# Mutating a nanobody against a Uma2 family endonuclease

The target is a Uma2 family endonuclease from Chloroflexota, possibly a single domain of it.

Target sequence: MTTVSNKLMTAEELLKLPKGDGRRFELIRGVLIEKMPGGDPHSEAVVRTGTVLTVFSDDYDYGDVRSGEPGYRLDRDPDTVRAPDVAWFAPGRLIRGRPGFPELAPDLAVEVKSPGNSWPEVRTKAAMWLNYGSQQVWVADPPTATITIFRLNTAPVTLGEDDILDGGDLLPGFSTPVWRLFRRRR

Starting nanobody, numbered sequentially: QVQLQESGGGLVQPGGSLRLSCAASGSTGRFSIMGWYRQAPGKQREQVATIDLFGDIDYADSVKGRFTISRDNAKNTVYLQMNSLKPEDTAVYYCNARDEYEPGINFESWGQGTQVTVSS

Predicted starting complex, target first:
Amino acid sequence: MTTVSNKLMTAEELLKLPKGDGRRFELIRGVLIEKMPGGDPHSEAVVRTGTVLTVFSDDYDYGDVRSGEPGYRLDRDPDTVRAPDVAWFAPGRLIRGRPGFPELAPDLAVEVKSPGNSWPEVRTKAAMWLNYGSQQVWVADPPTATITIFRLNTAPVTLGEDDILDGGDLLPGFSTPVWRLFRRRR
Amino acid sequence: QVQLQESGGGLVQPGGSLRLSCAASGSTGRFSIMGWYRQAPGKQREQVATIDLFGDIDYADSVKGRFTISRDNAKNTVYLQMNSLKPEDTAVYYCNARDEYEPGINFESWGQGTQVTVSS
């Protein structure tokens, strides 16, 4: 992750940056950050996780799923605009079809760990989402095929490939074997 | 802009107790790590204790078993309960709050410090 400018930027200025050139940006307290590509295993885990959540939300008519493009304005003056790899919002949290950056954190943020990120970095990013109002953060780690679940005031819990990821009270009725987020059945 | 306000320092006899508080103002729950550092005259500032949002705590060896750190995430406040105080605990105690959301992007604030003096 690399800073691009020593001048603080607003979310409005971020929104005006060219789309479609392959470069992706976030703001952390007004500092423009370029996101690095995640690679193939990262991409597969993002799509698979988004898929199981989308199927759940559609089948149960419960909540909304977004991938990591729209960004969310978490704070102002200076502005913080970040996007998780996958976001899930409880019913009624999003206003559908509005342009710009929604001004809330998702109820569930999913981050897929890249090889270039250390666990302390990922733990800190999970804390950030919880600080801004997420109820849970899932961190998927493709090399180990694990999901780590983060909540405030609770030690993180790591689920292995053969464990069941249960939605609990947040996603009632959601359930999937963890391996499904990383691969087909063997 | 974030400001850290410490309170609770003072003069105490060996074996006594003090409770330090540090409240962050001008922010809304954005600090993932909060903690206490101290600096005695002529020495470098050293970490005393840190706590993150998950309750993960790191104590300096010299204070383990005597000091307890806690935080109230809703109030952006960190506390240090100091028991069994010794003369070597005499120092200025500084509150620290930081976010390290990305490598090379650090947001860190320090309090002005509060004096703790342990003497008979």
């Amino acid at each position: 992750m690399t800073t691009v400018s020593n001048k603080l930027m607003t979310a409005e200025e971020l929104l005006k940056l060219p789309k479609g050139d392959g470069r992706r940006f976030e703001l952390i307290r007004g500092v423009l950050i370029e996101k690095m590509p995640g690679g193939d295993p990262h991409s597969e885990a993002v799509v698979r996780t988004g898929t199981v959540l989308t199927v759940f939300s559609d089948d149960y008519d419960y909540g909304d799923v977004r991938s990591g493009e729209p960004g969310y304005r978490l704070d102002r003056d200076p502005d913080t605009v970040r996007a998780p790899d996958v976001a899930w919002f409880a019913p009624g949290r999003l206003i559908r079809g509005r342009p710009g950056f929604p001004e809330l954190a998702p109820d569930l943020a999913v981050e897929v760990k890249s090889p270039g990120n250390s666990w302390p970095e990922v733990r800190t990013k999970a804390a950030m989402w919880l600080n801004y109002g997420s109820q849970q953060v899932w961190v998927a780690d493709p090399p180990t095929a694990t999901i780590t679940i983060f909540r405030l005031n609770t030690a993180p819990v790591t689920l292995g490939e053969d464990d069941i990821l249960d939605g609990g009270d947040l996603l009632p009725g959601f359930s999937t074997p963890v391996w499904r987020l990383f691969r087909r059945r063997r | 802009q974030v400001q850290l306000q410490e309170s609770g320092g003072g003069l105490v006899q060996p074996g006594g107790s003090l409770r330090l508080s540090c409240a962050a103002s001008g922010s809304t729950g954005r600090f993932s790590i909060m903690g206490w550092y101290r600096q005695a005259p002529g020495k470098q500032r050293e970490q005393v204790a840190t706590i993150d949002l998950f309750g993960d705590i790191d104590y300096a060896d010299s204070v383990k078993g005597r000091f307890t750190i806690s935080r109230d995430n809703a109030k952006n406040t960190v506390y240090l309960q100091m028991n069994s105080l010794k003369p070597e605990d005499t120092a200025v105690y500084y509150c620290n709050a930081r976010d390290e959301y990305e490598p090379g992007i650090n947001f860190e604030s320090w309090g002005q410090g509060t004096q703790v003096t342990v003497s008979s």

Every structure and every effect on binding described here comes from computation, not experiment.

## G29R

The starting nanobody has no reliable modelled pose, so its CDR1 glycine G29 has no known partners. Up, down or flat: what does an arginine here do to binding?

Prediction: Up, by a lot. The binder's new R29 forms a salt bridge with target D75 and packs against target Y132. These contacts probably anchor the loop, despite the like charge of the target's own R29 nearby. This variant becomes the template.

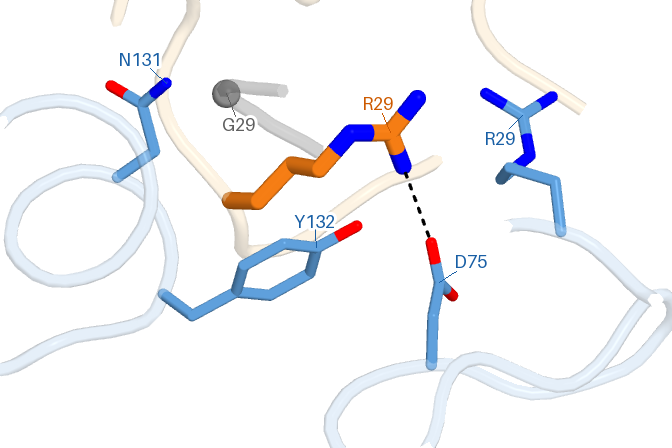
G29R beside target R29, D75, N131 and Y132, with old side chains gray, new ones orange and the target blue. Here and below, any dashes link polar atoms that lie close in one sampled model; the text follows the consensus of the predictions, so the two can differ.

## F54L/D56F

In CDR2, F54 rests against target R123, A127, L130, F150 and R151, while D56 forms a salt bridge with R123. Where does F54L/D56F land relative to the template?

Prediction: Below it. L54 keeps only target A127 and F150, and F56 trades the salt bridge for packing on R123 and P156. Either loss could matter.

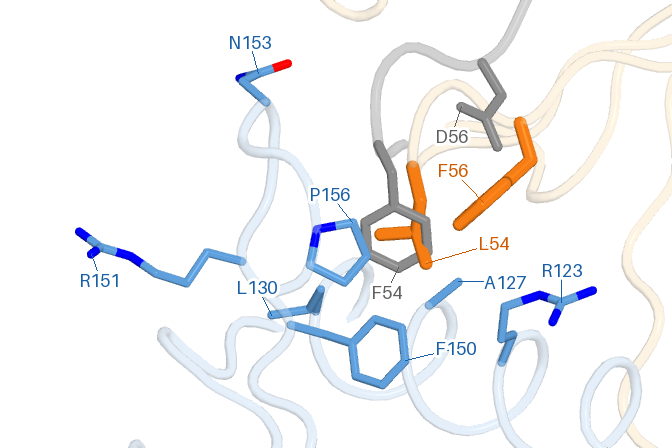
F54L/D56F with target R123, A127, L130 and F150.

## F54S

Serine replaces the F54 ring, which lies between the target's R123–L130 helix and F150. Does the binder attach better?

Prediction: No, far less well. No dependable pose emerges, likely because a small polar side chain leaves this hydrophobic patch uncovered.

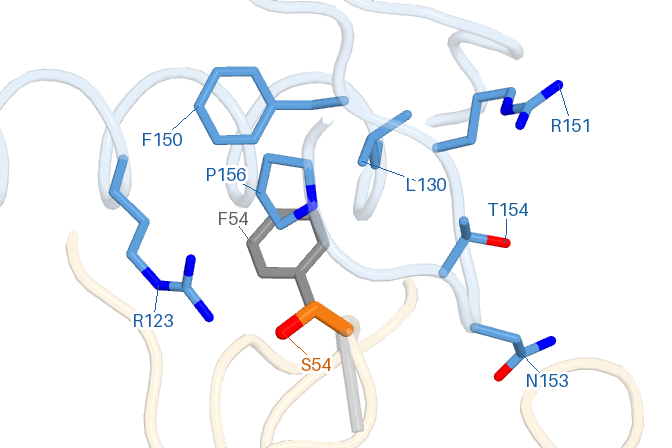
F54S laid onto the template's pose, near target R123, L130 and F150.

## Y101I/F107V

In CDR3, Y101 packs against target I28, R29, M128 and Y132 and hydrogen-bonds to Y132, while F107 leans on target R29. Does binding go up, go down or stay flat with smaller, branched replacements?

Prediction: Down, sharply. The model finds no convincing placement. Losing both rings and a hydroxyl is a plausible cause, though the two mutations cannot be separated.

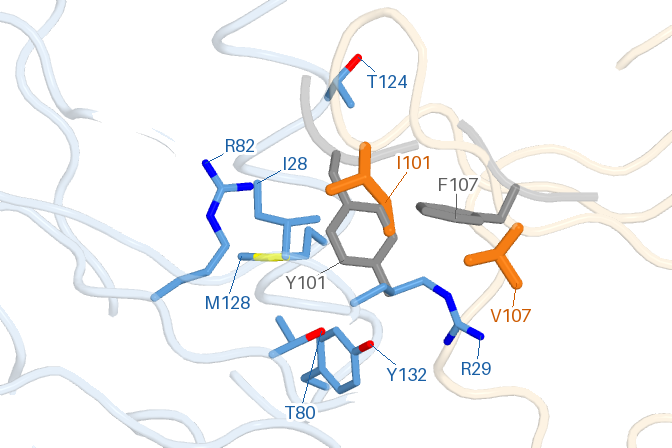
Y101I/F107V with target I28, R29, M128 and Y132.

## F54L

Now leucine alone takes over from F54, between the target's helix and F150. Where does this variant rank against the template?

Prediction: Below it. L54 still reaches target R123 and F150 but loses A127, L130 and R151. Hydrophobicity seems insufficient without the ring's breadth.

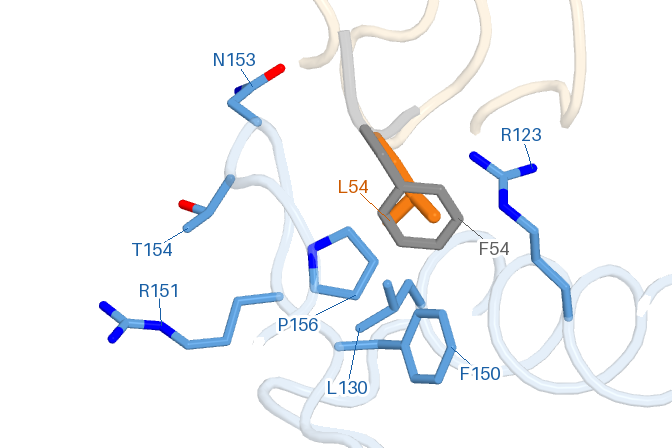
F54L with target R123, L130, F150 and R151.

## R29K/F54L

Lysine replaces the binder's R29, which pairs with target D75, and leucine again replaces F54 beside target F150. Is attachment any better than the template's?

Prediction: No, it is weaker. K29 still touches target Y132 but misses D75, and L54 keeps only R123 and F150. F54L alone also falls behind, so the lysine's share is unclear.

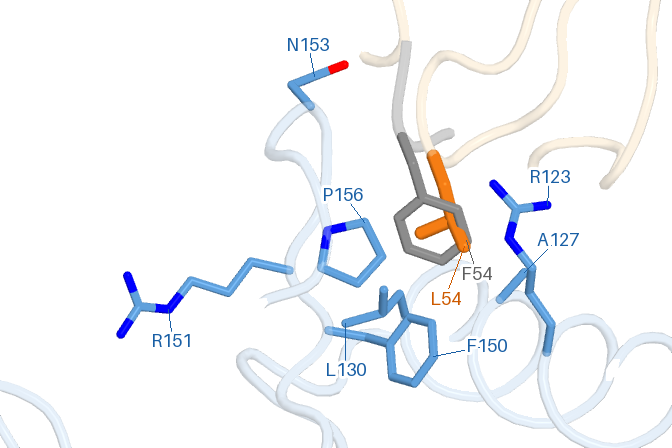
The F54L site of R29K/F54L, with target R123, A127, L130 and F150.

## F54I

Isoleucine takes the place of F54 against the target's helix, F150 and R151. Is binding up, down or flat?

Prediction: Far down. The binder has no settled pose. Branching close to the backbone may suit this patch even less than leucine's shape does.

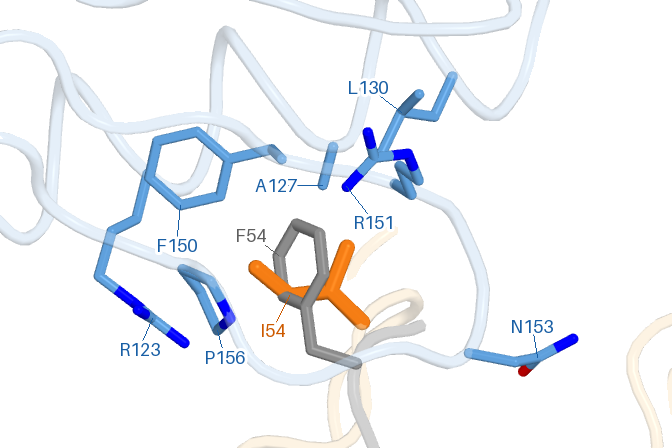
F54I with target R123, A127, L130 and F150.

## I105L

I105 in CDR3 touches I28 and I33, both on target strands. Where does a leucine leave the design?

Prediction: On par with the template. L105 keeps both contacts and adds target V31, suggesting that either aliphatic shape fits. The template retains isoleucine.

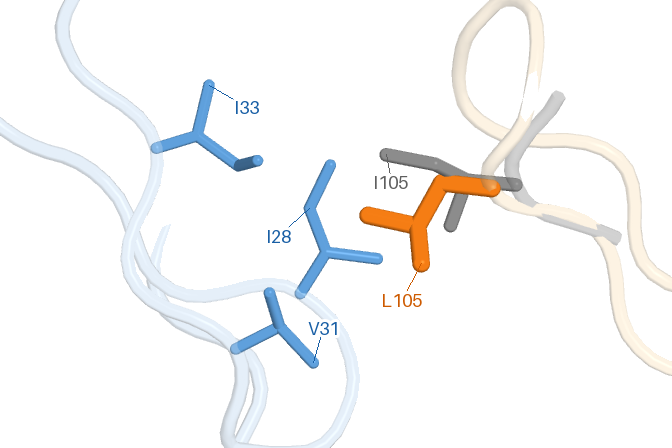
I105L with target I28, V31 and I33.

## I105Y

Tyrosine replaces I105 against the same target isoleucines, I28 and I33. Does the nanobody hold on better?

Prediction: No, much less well. No trustworthy pose remains. The ring may be too bulky or too polar for a spot that accepts leucine.

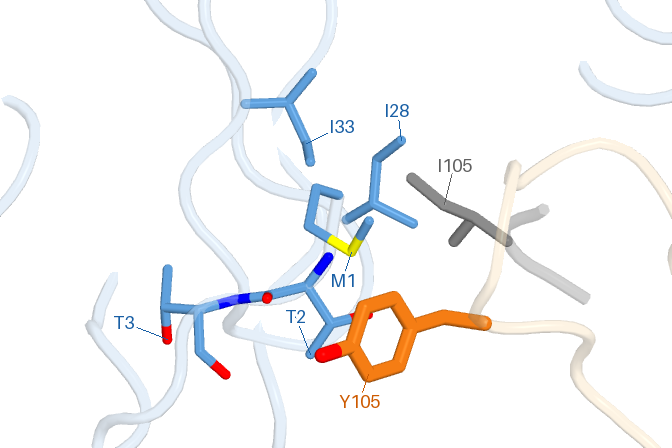
I105Y laid onto the template's pose, near target I28 and I33.

## R29F/E102A

The binder's R29 pairs with target D75, while E102 in CDR3 pairs with target R82 and packs on I28. Which way does binding move when both charges go: up, down or neither?

Prediction: Down, steeply. F29 packs against target R29 and Y132, and A102 only grazes target M1. Both salt bridges vanish, as do the binder's R30 contacts with target L130 and L152, so the cost may be shared.

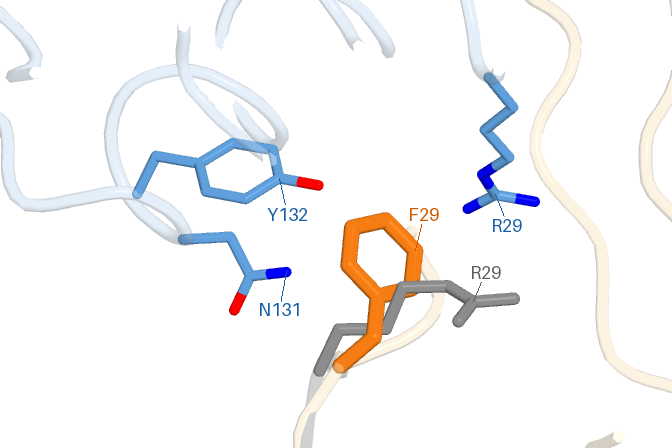
R29F, with the template laid onto the new pose, near target R29, N131 and Y132.

## F54L/D99R

Leucine replaces F54 beside target F150, and arginine replaces CDR3's D99, which forms a salt bridge with target R29. Where does the pair land?

Prediction: Below the template. R99 pairs with target D75, but the binder's R29 loses that partner, as though the two compete. L54 gains a backbone hydrogen bond to target T154 yet misses A127, L130 and R151. F54L could explain the drop by itself.

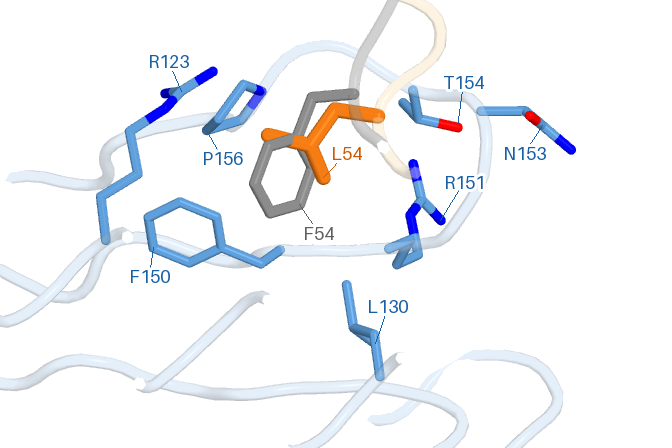
The F54L site of F54L/D99R, with target R123, F150, T154 and P156.

## R30K/D52S

R30 in CDR1 hydrogen-bonds to the backbone of target L130 and N131 and packs on N131 and L152. D52 in CDR2 forms a salt bridge with target R123. Do lysine and serine improve attachment?

Prediction: No, they weaken it. K30 merely packs on target N131, and S52 has no lasting partner. The lost hydrogen bonds, the lost salt bridge or both may be responsible.

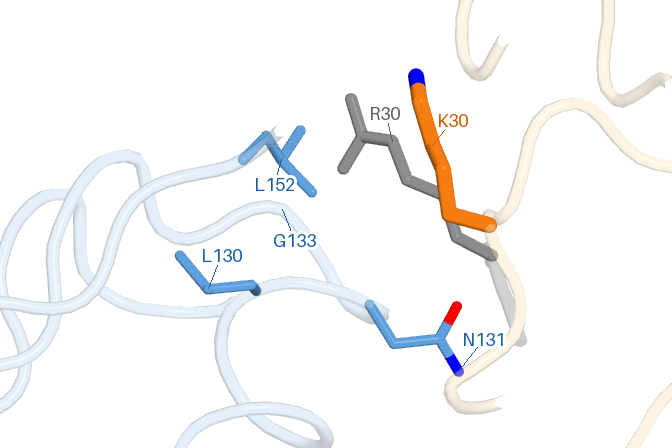
R30K with target L130, N131 and L152.

## R29Y

Tyrosine alone replaces the binder's R29, the partner of target D75 and Y132. Up, down or flat?

Prediction: Down. Y29 only brushes target R29, N131 and Y132, and neighbouring R30 loses its hydrogen bonds to the target backbone. The arginine apparently helps hold CDR1 in place.

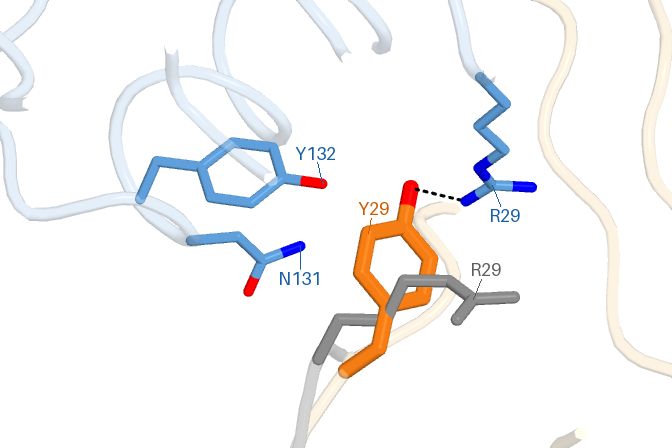
R29Y, with the template laid onto the new pose, near target R29, N131 and Y132.

## D56R/Y101T

D56 pairs with target R123, and Y101 nestles among target I28, R29, M128 and Y132. How does a variant with arginine and threonine compare with the template?

Prediction: Far below it. The model cannot place the binder with confidence. R56 could repel target R123, and threonine probably cannot span the tyrosine's site.

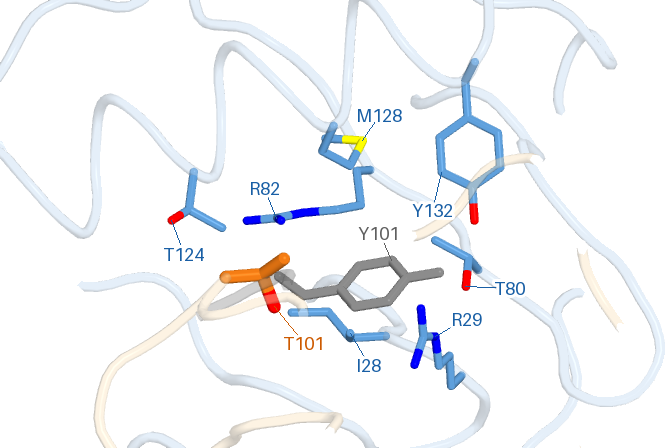
Y101T with target I28, R29, M128 and Y132.

## S32E/F107W

S32 in CDR1 hydrogen-bonds to target N131, and F107 rests on target R29. Does the binder attach better with glutamate and tryptophan?

Prediction: Yes, it does. E32 hydrogen-bonds to target T124 and packs along the helix at T124 and A127, while W107 stays on target R29. The binder's D99 now hydrogen-bonds to N131, and its L53 and I105 gain target L130 and V31, respectively. Glutamate's reach or tryptophan's broader ring may help, though neither is tested alone. This variant becomes the template.

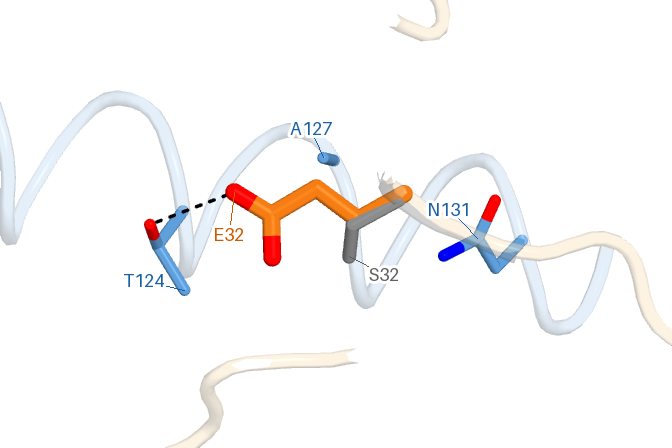
S32E with target T124, A127 and N131.

## F31L/Y101G

F31 in CDR1 only skims target N131, whereas Y101 packs on target I28, R29 and M128 and hydrogen-bonds to Y132. Is binding up, down or flat with leucine and glycine?

Prediction: Down, by a wide margin. L31 remains marginal, G101 scarcely reaches target T124, and the binder's R30 loses its hydrogen bonds to the target backbone. The missing tyrosine is the likelier cause, although it is not isolated.

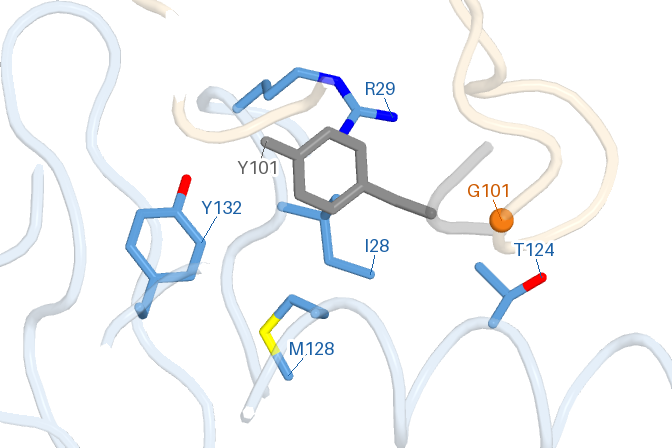
Y101G with target I28, R29, T124, M128 and Y132.

## What this target wants

The best design is G29R/S32E/F107W, predicted to bind far better than the start, with a moderately confident interface.

Final sequence: QVQLQESGGGLVQPGGSLRLSCAASGSTRRFEIMGWYRQAPGKQREQVATIDLFGDIDYADSVKGRFTISRDNAKNTVYLQMNSLKPEDTAVYYCNARDEYEPGINWESWGQGTQVTVSS

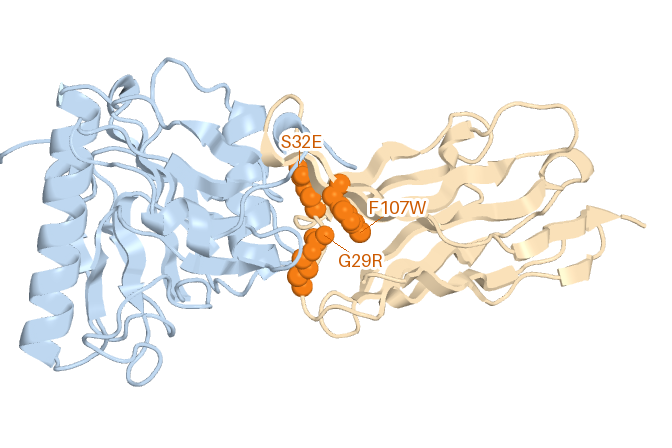
The final complex, with the target pale blue, the binder pale orange and the mutated side chains as orange spheres.

In CDR1, the predictions favor arginine at 29, reaching target D75 and Y132. The best design also keeps R30 against the backbone at target L130 and N131, and places E32 at target T124.

In CDR2, they favor phenylalanine at 54, spanning the target's helix and F150. The acidic D52 and D56 both pair with target R123, though neither is tested alone.

In CDR3, the favored arrangement has tyrosine at 101 beside target Y132, glutamate at 102 facing target R82, and a large aromatic at 107 over target R29. Position 105 takes isoleucine or leucine against the target's strands.

The predictions argue against serine, leucine or isoleucine at 54, tyrosine at 29 or 105 and, on the evidence of paired mutations, shrinking Y101 or removing the acidic partners of target R123 and R82.